# Side-chain changes in a minibinder against a Dendronephthya exonuclease 1-like protein

The target is the exonuclease 1-like protein of Dendronephthya gigantea, possibly a single domain of it.

Target sequence: MGISGLLPILTSKKIHLREFYGKVAAVDIHCWLHKSISIHCEDIALKRGDLTRCINSCLLFVNILNDHNITPLLVFDGRKFPLKVVNTERERVRNENLRIGLELWNRGLHNEARKHFKMGVSVGQDLISGLINECRRRKITHG

Starting binder sequence: MSRRLRRIFRRARRLIRRLRRRFLSRLRGLSPAVIYDDDDDEFHAIFFDFTDDGIEFYVGSIR

In silico complex, binder last:
Amino acid sequence: MGISGLLPILTSKKIHLREFYGKVAAVDIHCWLHKSISIHCEDIALKRGDLTRCINSCLLFVNILNDHNITPLLVFDGRKFPLKVVNTERERVRNENLRIGLELWNRGLHNEARKHFKMGVSVGQDLISGLINECRRRKITHG
Amino acid sequence: MSRRLRRIFRRARRLIRRLRRRFLSRLRGLSPAVIYDDDDDEFHAIFFDFTDDGIEFYVGSIR
Repeated sequence: MGISGLLPILTSKKIHLREFYGKVAAVDIHCWLHKSISIHCEDIALKRGDLTRCINSCLLFVNILNDHNITPLLVFDGRKFPLKVVNTERERVRNENLRIGLELWNRGLHNEARKHFKMGVSVGQDLISGLINECRRRKITHG
Repeated sequence: MSRRLRRIFRRARRLIRRLRRRFLSRLRGLSPAVIYDDDDDEFHAIFFDFTDDGIEFYVGSIR
């Protein structure tokens, strides 16, 4: 769902980042996190324990902003321990997709497995913590 | 982080949370951001759009 989904409620203009040279940009990390786990869904679904690719993918835009002399400030969604009760049906659907994906993966049908993994993976606290630690290591302002 | 930057960040965070709440499902595939314009002490809403050719940027005004 790109910019066209916003047209009924938003007037927008395509821009180039050089228009904001020297400025400060605060960026919501939520969509970047979601995109990153989708791209690297097998790392999450197969519980490989190494989240480096997800974290690096999530932070690629920082290099783009820095290249245009724009100071990035990363806005995180909330508490490190979300308190919402997990929707049981949504969780069941996610777990079923992970199960089907694992079956396909073990049969060597990796592309089909990824289709299910994408529907089963979610952002976990270990990814959030890892991303925050990487922001600290790279001295990226966040909160 | 400087005191000025901390103030800008707090203001920006509030604006991003407002954008997220207001446009939640309509912003899927876009990452909302705000750019601070120190010339007039104002923020501009920016949306990152993921395309086949890379990442595109849009300045938005809400009707």

Nothing here is measured in the laboratory: the structures and all effects on binding are a model's predictions.

## Round 1: A33V, V34I, I35V

Changing three neighbors in the binder's first strand, A33V, V34I and I35V, leaves the ranking about the same. Binder Val33 adds target Leu65 to its contact with Val27, and binder Ile34 now packs against target Ala26 while keeping their backbone hydrogen bond. The shorter binder Val35 loses target Ala25. These small shifts may offset one another, and the starting design remains the running best.

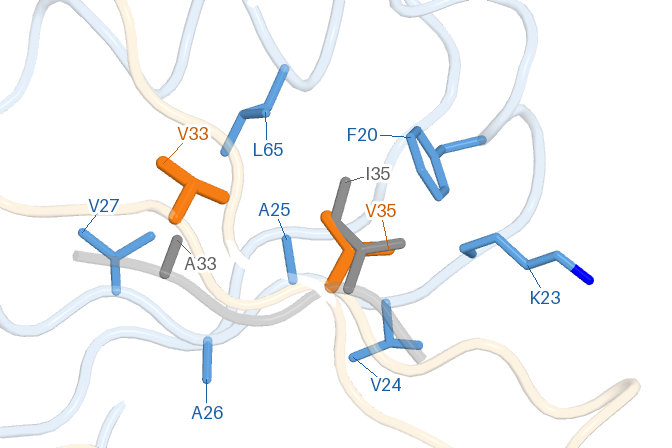
Binder changes I35V and A33V near target Phe20, Ala25, Val27 and Leu65, with old side chains gray, new ones orange and target residues blue. These views use one predicted model apiece and draw its polar contacts as dashes; a bond that most other predictions lack is treated as absent in the text.

## Round 2: F9V, V59F

With F9V and V59F, the binder is predicted to bind more weakly. Phe9, on the binder's helix, covers target Leu73, Leu74, Val75, Thr141, His142 and Gly143; valine reaches only Leu73 and Gly143. In the third strand, binder Phe59 gains target Phe20. Stripping the broad ring from the helix plausibly outweighs that addition, though the two effects are not separated. Neither change is kept.

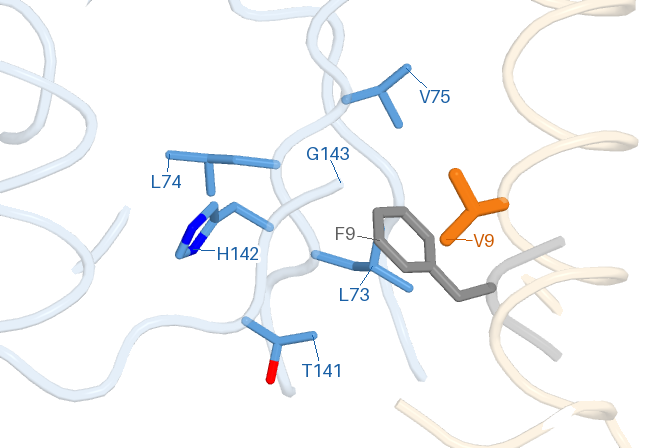
Binder change F9V beside target Leu73 to Val75 and Thr141 to Gly143.

## Round 3: F47M, F50L, S61D

The combination F47M, F50L and S61D ranks about level with the running best and is not adopted. In the binder's second strand, Met47 keeps target Leu10 but loses Leu6, while binder Leu50 keeps target Lys35 but loses Trp32. Binder Asp61 preserves the backbone hydrogen bond to target Thr11. Neither aromatic ring appears essential in this setting.

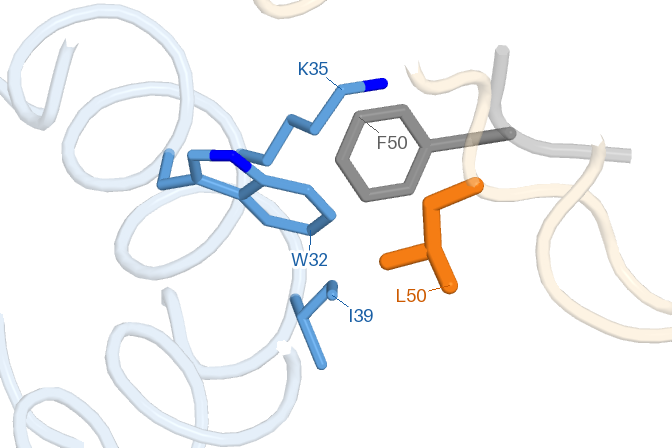
Binder change F50L with target Trp32, Lys35 and Ile39.

## Round 4: F9V, F48W

Pairing F9V with F48W gives a predicted loss, so the running best stands. Binder Val9 touches only target Leu73, and binder Trp48 stays against target Trp32 but gives up Val27. Both designs containing F9V rank lower, which suggests that position 9 needs a large hydrophobic side chain, although each carries a second change.

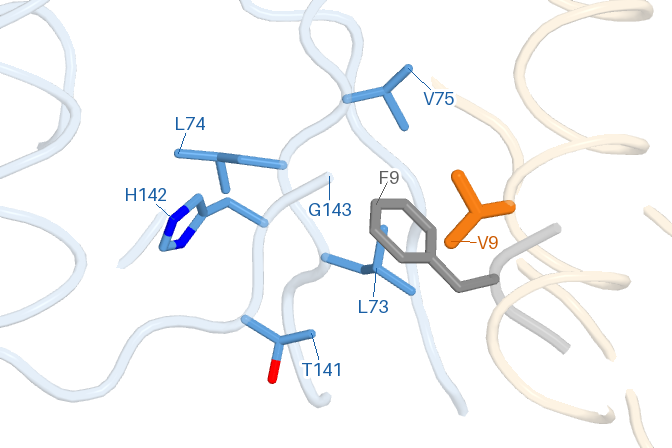
Binder change F9V facing target Leu73, Leu74, Val75 and His142.

## Round 5: M1L, F47Y

M1L and F47Y together make little predicted difference. Leucine at the binder's N terminus lies against target Thr141, as methionine does. Binder Tyr47 retains target Leu10 and loses Leu6, echoing the methionine of round 3, so that Leu6 contact looks dispensable. Binder Arg17 also gains a hydrogen bond to the backbone of target Phe76. The changes are left behind.

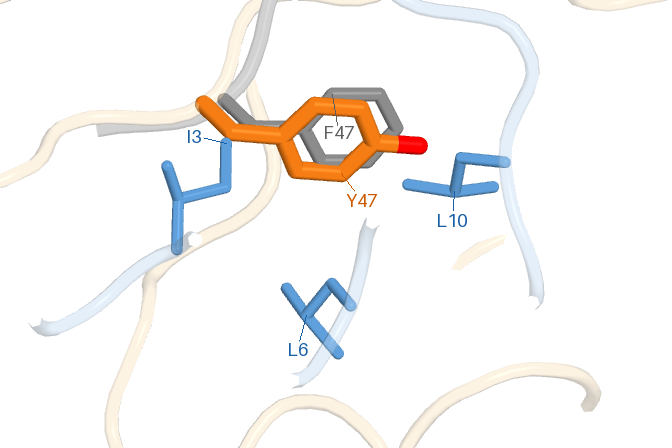
Binder change F47Y near target Ile3, Leu6 and Leu10.

## Round 6: L30I, P32L

The design with L30I and P32L ranks higher and becomes the running best. In the loop before the first strand, binder Ile30 keeps target Gly2 and Ile3 but loses Leu6. Binder Leu32 keeps the backbone hydrogen bond to target Asp28, without proline's packing against it. The bond from binder Arg17 to target Phe76 reappears, but it accompanies no gain in round 5.

The contacts therefore do not explain the result. Leucine generally suits a strand better than proline, which may help, but neither change is tested alone.

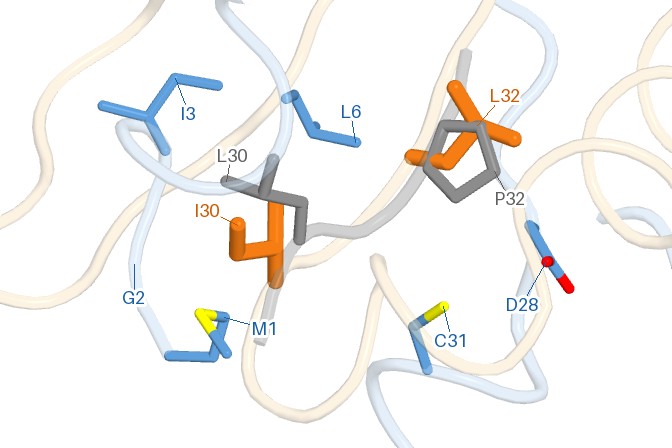
Binder changes L30I and P32L with target Gly2, Ile3, Leu6 and Asp28.

## Round 7: V59T

On its own, V59T is computed to be roughly neutral and is not retained. Binder Thr59 keeps valine's backbone hydrogen bond to target Lys13 and its contact with target Ile15, and adds packing against that lysine. Threonine shares valine's branched shape, which may matter more here than a wholly nonpolar surface.

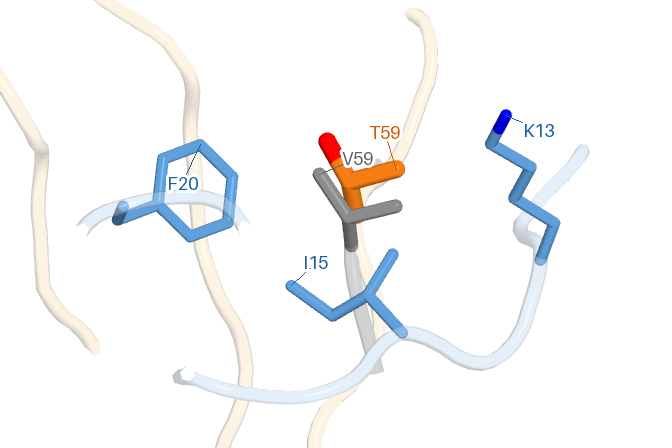
Binder change V59T beside target Lys13, Ile15 and Phe20.

## Round 8: F23L, F48Q, F57Y

Replacing three phenylalanines through F23L, F48Q and F57Y brings a predicted gain, and all three changes carry forward. On the helix, binder position 23 shifts from target Ile9 to Leu6. Binder Gln48 trades packing against target Trp32 for a hydrogen bond to it, and also meets target Phe61. Binder Tyr57 preserves the contacts with target Ile15 and Leu17. At the C terminus, binder Arg63 gains hydrogen bonds to the backbone of target Pro8 and Ile9.

An amide can be a good partner for tryptophan's ring NH, so the glutamine offers a plausible explanation, but the credit belongs to the set.

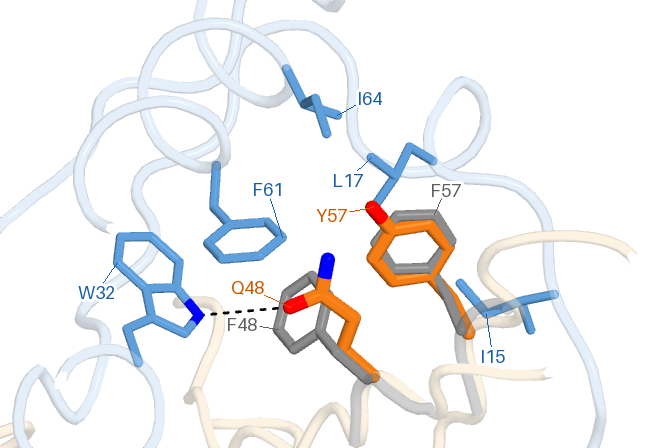
Binder changes F57Y and F48Q among target Ile15, Leu17, Trp32 and Phe61.

## Round 9: I46L, Y57E, S61Q

With I46L, Y57E and S61Q, the design ranks far lower and is discarded. The model cannot place it reliably on the target, so its new contacts are unknown. In the running best, binder Ile46 touches target Phe20, binder Tyr57 lies against target Ile15 and Leu17, and binder Ser61 pairs with target Thr11. Putting a charged glutamate against nonpolar side chains is a likely cost, though the other changes may contribute.

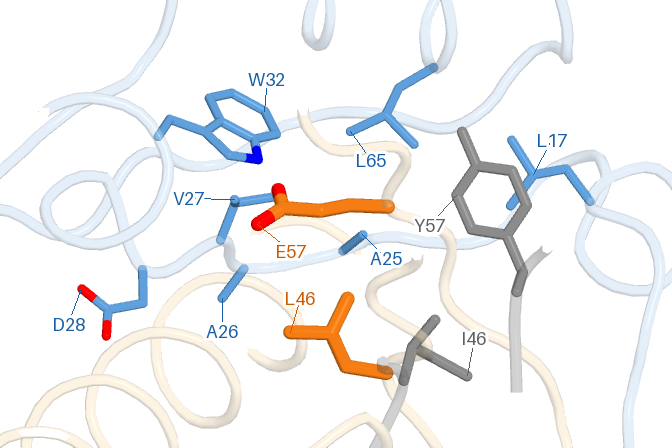
Binder changes Y57E and I46L, with the variant laid onto the earlier design's pose, near target Leu17, Val27, Trp32 and Leu65.

## Round 10: S61P

The single change S61P is computed to be unfavorable, so serine stays. Binder Pro61 touches target Pro8 but loses the backbone hydrogen bond to target Thr11. Nearby, binder Arg63 loses its bonds to target Pro8 and Ile9. Proline has no backbone NH to donate and restricts the chain's shape, so it probably disrupts the pairing at this end of the third strand.

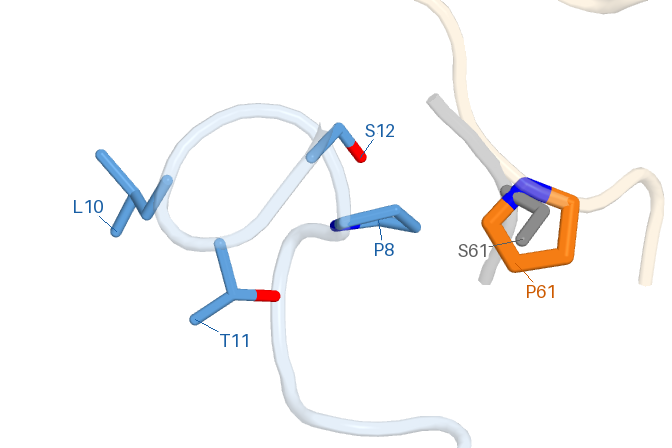
Binder change S61P with target Pro8, Leu10, Thr11 and Ser12.

## Round 11: D49W, F50L, S61R

A binder carrying D49W, F50L and S61R is predicted to bind more weakly and is set aside. Binder Trp49 spreads over target Gly2, Ile3 and Leu6 but lacks aspartate's hydrogen bond to the Ile3 backbone. Binder position 50 loses target Lys35 and Phe61 and finds no lasting partner, while binder Arg61 still pairs with target Thr11. The second-strand losses seem the likelier cause, although F50L is tolerated in the different setting of round 3.

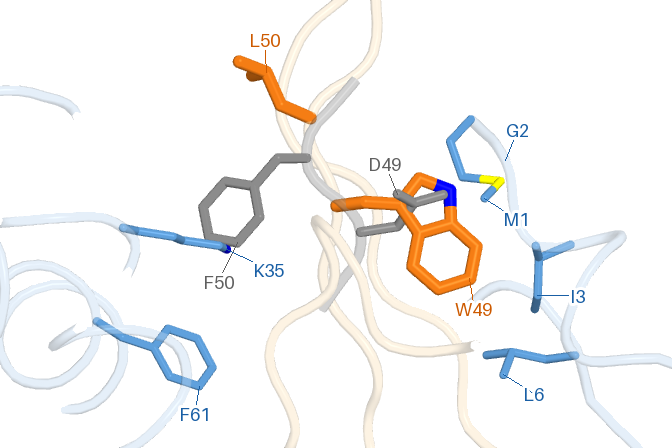
Binder changes D49W and F50L near target Gly2, Ile3, Leu6, Lys35 and Phe61.

## Round 12: D37W, R63Q

D37W with R63Q produces a predicted loss, and neither is kept. Binder Trp37 replaces a salt bridge to target Lys23 with packing against that lysine and target Phe20. Binder Gln63 keeps the backbone pairing with target Ile9 and adds a hydrogen bond to Thr11, but loses the Ile9 packing and the bond to target Pro8. Binder Arg17 also ends up close to target Arg79, a like charge. Lost polar contacts, repulsion or both could be responsible.

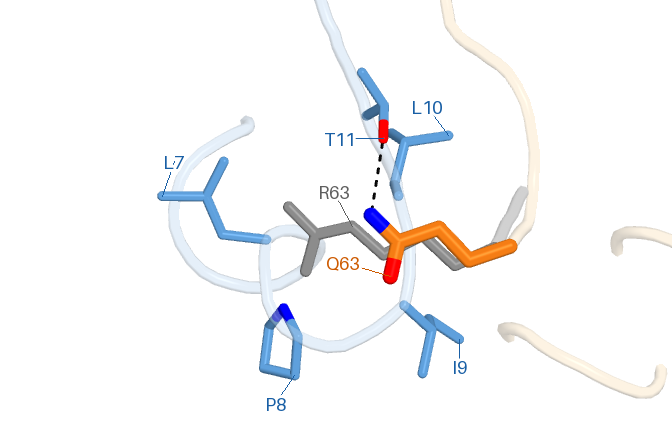
Binder change R63Q alongside target Pro8, Ile9, Leu10 and Thr11.

## Round 13: L5R, A12E, I35Y

Together, L5R, A12E and I35Y are computed to be strongly unfavorable and are dropped. No dependable bound arrangement emerges, leaving only the old contacts as a guide. Binder Leu5 rests against target Val24 and Leu73, binder Ala12 grazes target Ala26, and binder Ile35 fits among target Phe20, Lys23 and Ala25. Charges on the helix's nonpolar face may be costly to bury, and tyrosine may crowd the strand site; these possibilities cannot be told apart.

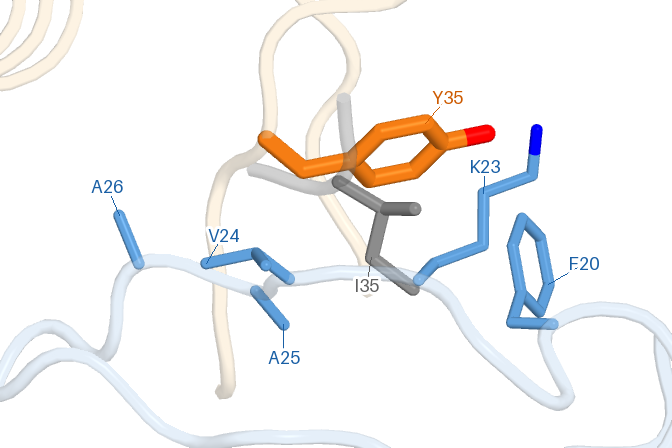
Binder change I35Y with target Phe20, Lys23 and Ala25.

## Round 14: I16M

I16M alone ranks lower, so isoleucine remains. On the binder's helix, both side chains touch target Ala26, Val27, Asp28 and Val75. Elsewhere, binder Phe9 loses target Leu74, and binder Asp39 gains a salt bridge to target Lys23. These contacts offer no clear explanation. Flexible methionine may simply pay more to settle into a site that branched isoleucine already fits.

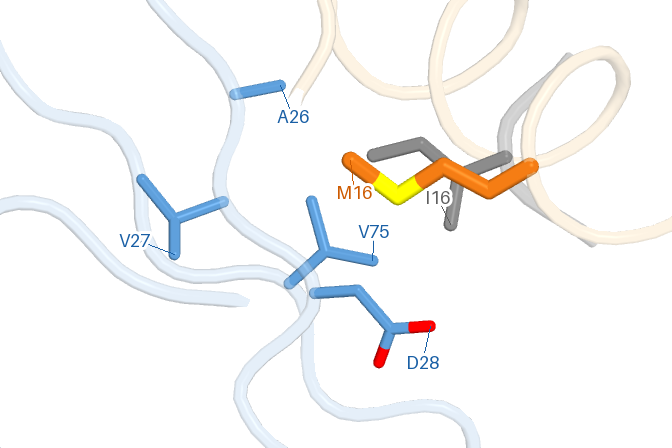
Binder change I16M against target Ala26, Val27, Asp28 and Val75.

## Round 15: S31G

With S31G, the binder is predicted to bind more tightly, and this design becomes the running best. Binder Ser31, at the start of the first strand, makes a hydrogen bond to target Trp32; glycine gives that up and only brushes target Cys31. Meanwhile, binder Phe50 gains packing against target Cys31, and binder Ile55 against target Trp32.

Removing the side chain may make room for these neighbors or free the backbone to adjust. A hydrogen bond in a model is not always worth preserving.

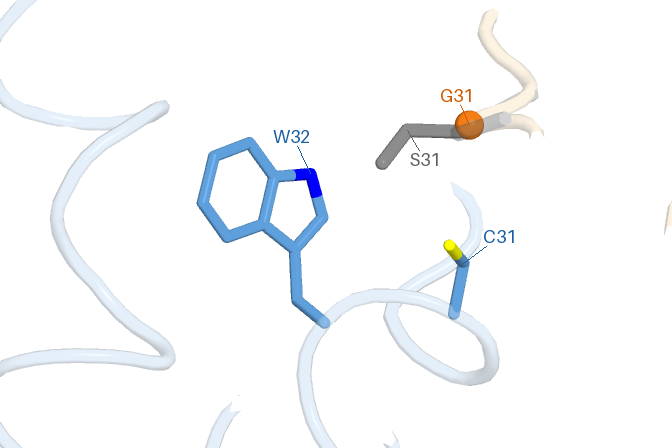
Binder change S31G beside target Cys31 and Trp32.

## Round 16: I16M, Y36V, V59T

A predicted loss follows from I16M, Y36V and V59T, leaving the running best in place. Binder Met16 adds target Val27 to isoleucine's contacts. Binder Val36 and Thr59 keep their backbone bonds to target Val24 and Lys13, respectively, though packing against that lysine disappears. Since I16M alone is unfavorable and V59T alone is about neutral, methionine is a reasonable suspect, but Y36V is never isolated.

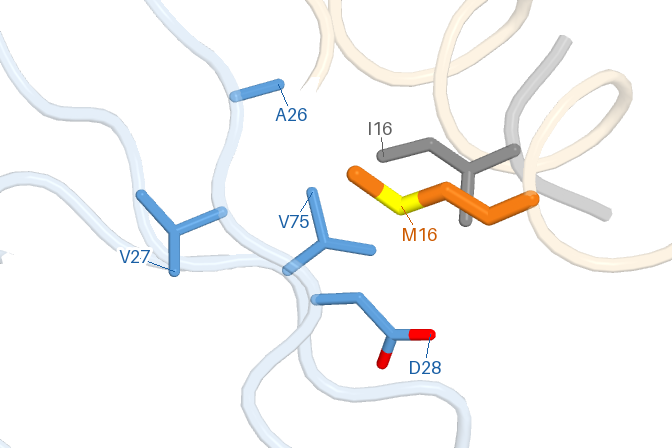
Binder change I16M near target Ala26 to Asp28 and Val75.

## Round 17: L23F, I35L, Q48F

The variant with L23F, I35L and Q48F is predicted to bind much more weakly and goes no further. Binder Phe23 touches target Leu6 and Ile9, as leucine now does. Binder Phe48 keeps target Phe61 but exchanges the hydrogen bond to target Trp32 for packing, and binder Leu35 loses target Lys23. Binder Arg20 also loses a hydrogen bond to target His30.

Two of these changes undo part of round 8, so the result fits a useful role for binder Gln48. However, altered branching at position 35 or the larger ring at 23 could also contribute.

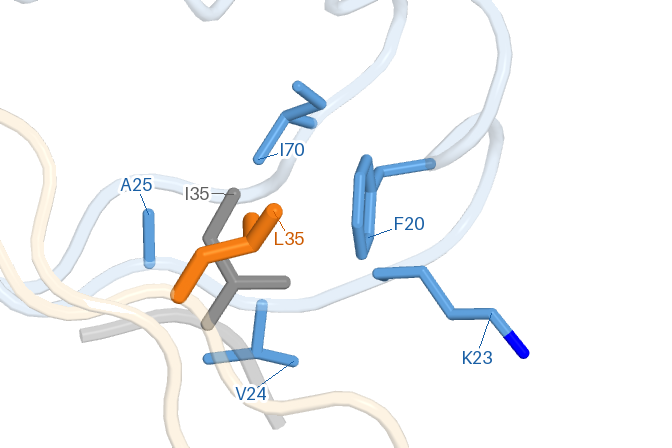
Binder change I35L among target Phe20, Lys23, Ala25 and Ile70.

## Round 18: R13M, D49Q

Removing two charges with R13M and D49Q is computed to be unfavorable, and both original residues stay. Binder Met13 still touches target Val75. Binder Gln49 retains target Gly2 and Ile3, including the hydrogen bond to the latter's backbone. Some packing elsewhere shifts, with binder Phe9 losing target Leu74 and Thr141, but contacts at the changed positions do not account for the outcome.

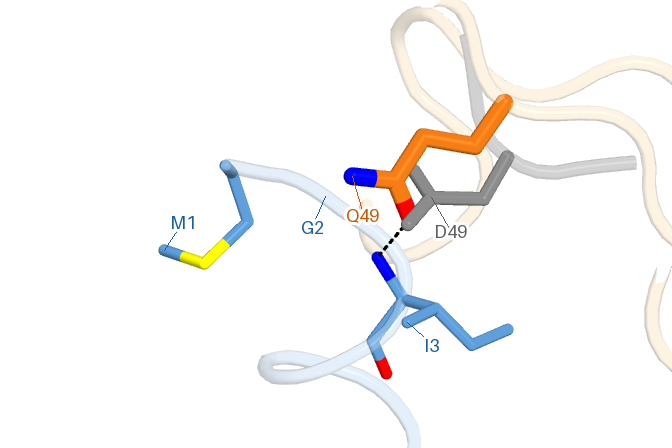
Binder change D49Q with target Met1, Gly2 and Ile3.

## Round 19: H44W

H44W leaves the ranking essentially unchanged and is not taken up. Binder His44, in the second strand, has no persistent contact with the target, and tryptophan only skims target Phe20. Binder Asp38 loses its salt bridge to target Lys23. Extra bulk at this margin of the interface seems to offer little.

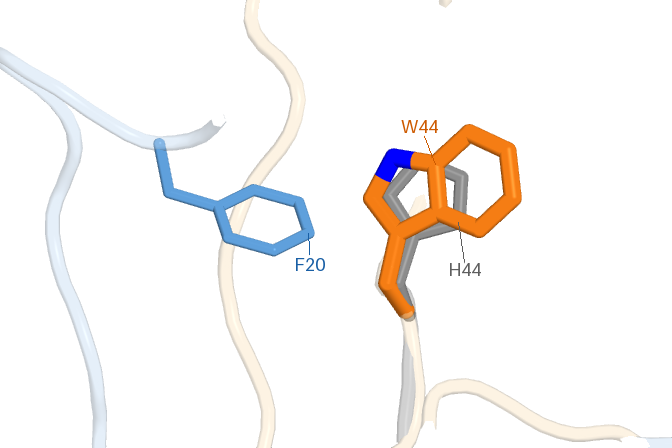
Binder change H44W near target Phe20.

## The overall best design

The design from round 15 is the overall best and ranks far higher than the start. It carries L30I and P32L from round 6, F23L, F48Q and F57Y from round 8, and S31G.

Final binder sequence: MSRRLRRIFRRARRLIRRLRRRLLSRLRGIGLAVIYDDDDDEFHAIFQDFTDDGIEYYVGSIR

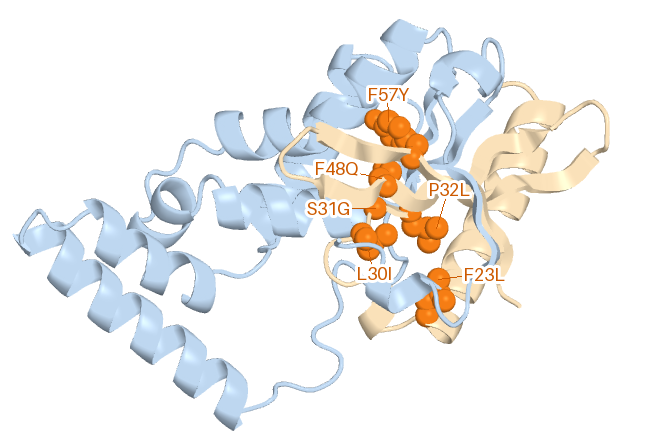
The whole final complex, with the target pale blue, the binder pale orange and the side chains that differ from the start as orange spheres.

## What this target wants from a binder

The predictions favor backbone pairing along two stretches of the target. Binder positions 32, 34 and 36 pair with target Asp28, Ala26 and Val24, while binder positions 57, 59, 61 and 63 pair with target Ile15, Lys13, Thr11 and Ile9. This pairing survives several side-chain changes, but proline at binder position 61 breaks its end.

Around that framework, the models favor fitted hydrophobic side chains. On the helix, these are binder Leu5, a large ring at position 9 over target Leu73 to Val75, and isoleucine in preference to methionine at 16. In the strands, they are binder Ile35 beside target Phe20 and an aromatic residue at binder position 57 against target Ile15 and Leu17. Near target Cys31 and Trp32, the favored binder combination is Gly31, Leu32 and a hydrogen-bonding Gln48.

The predictions argue against charges at binder positions 5, 12 and 57, a small side chain at 9, and replacement of the charged binder residues Arg13, Asp37, Asp49 and Arg63. The preferences for Gly31, for Ile16 and against Pro61 in the binder rest on single changes; the others are inferred from combinations and are less certain.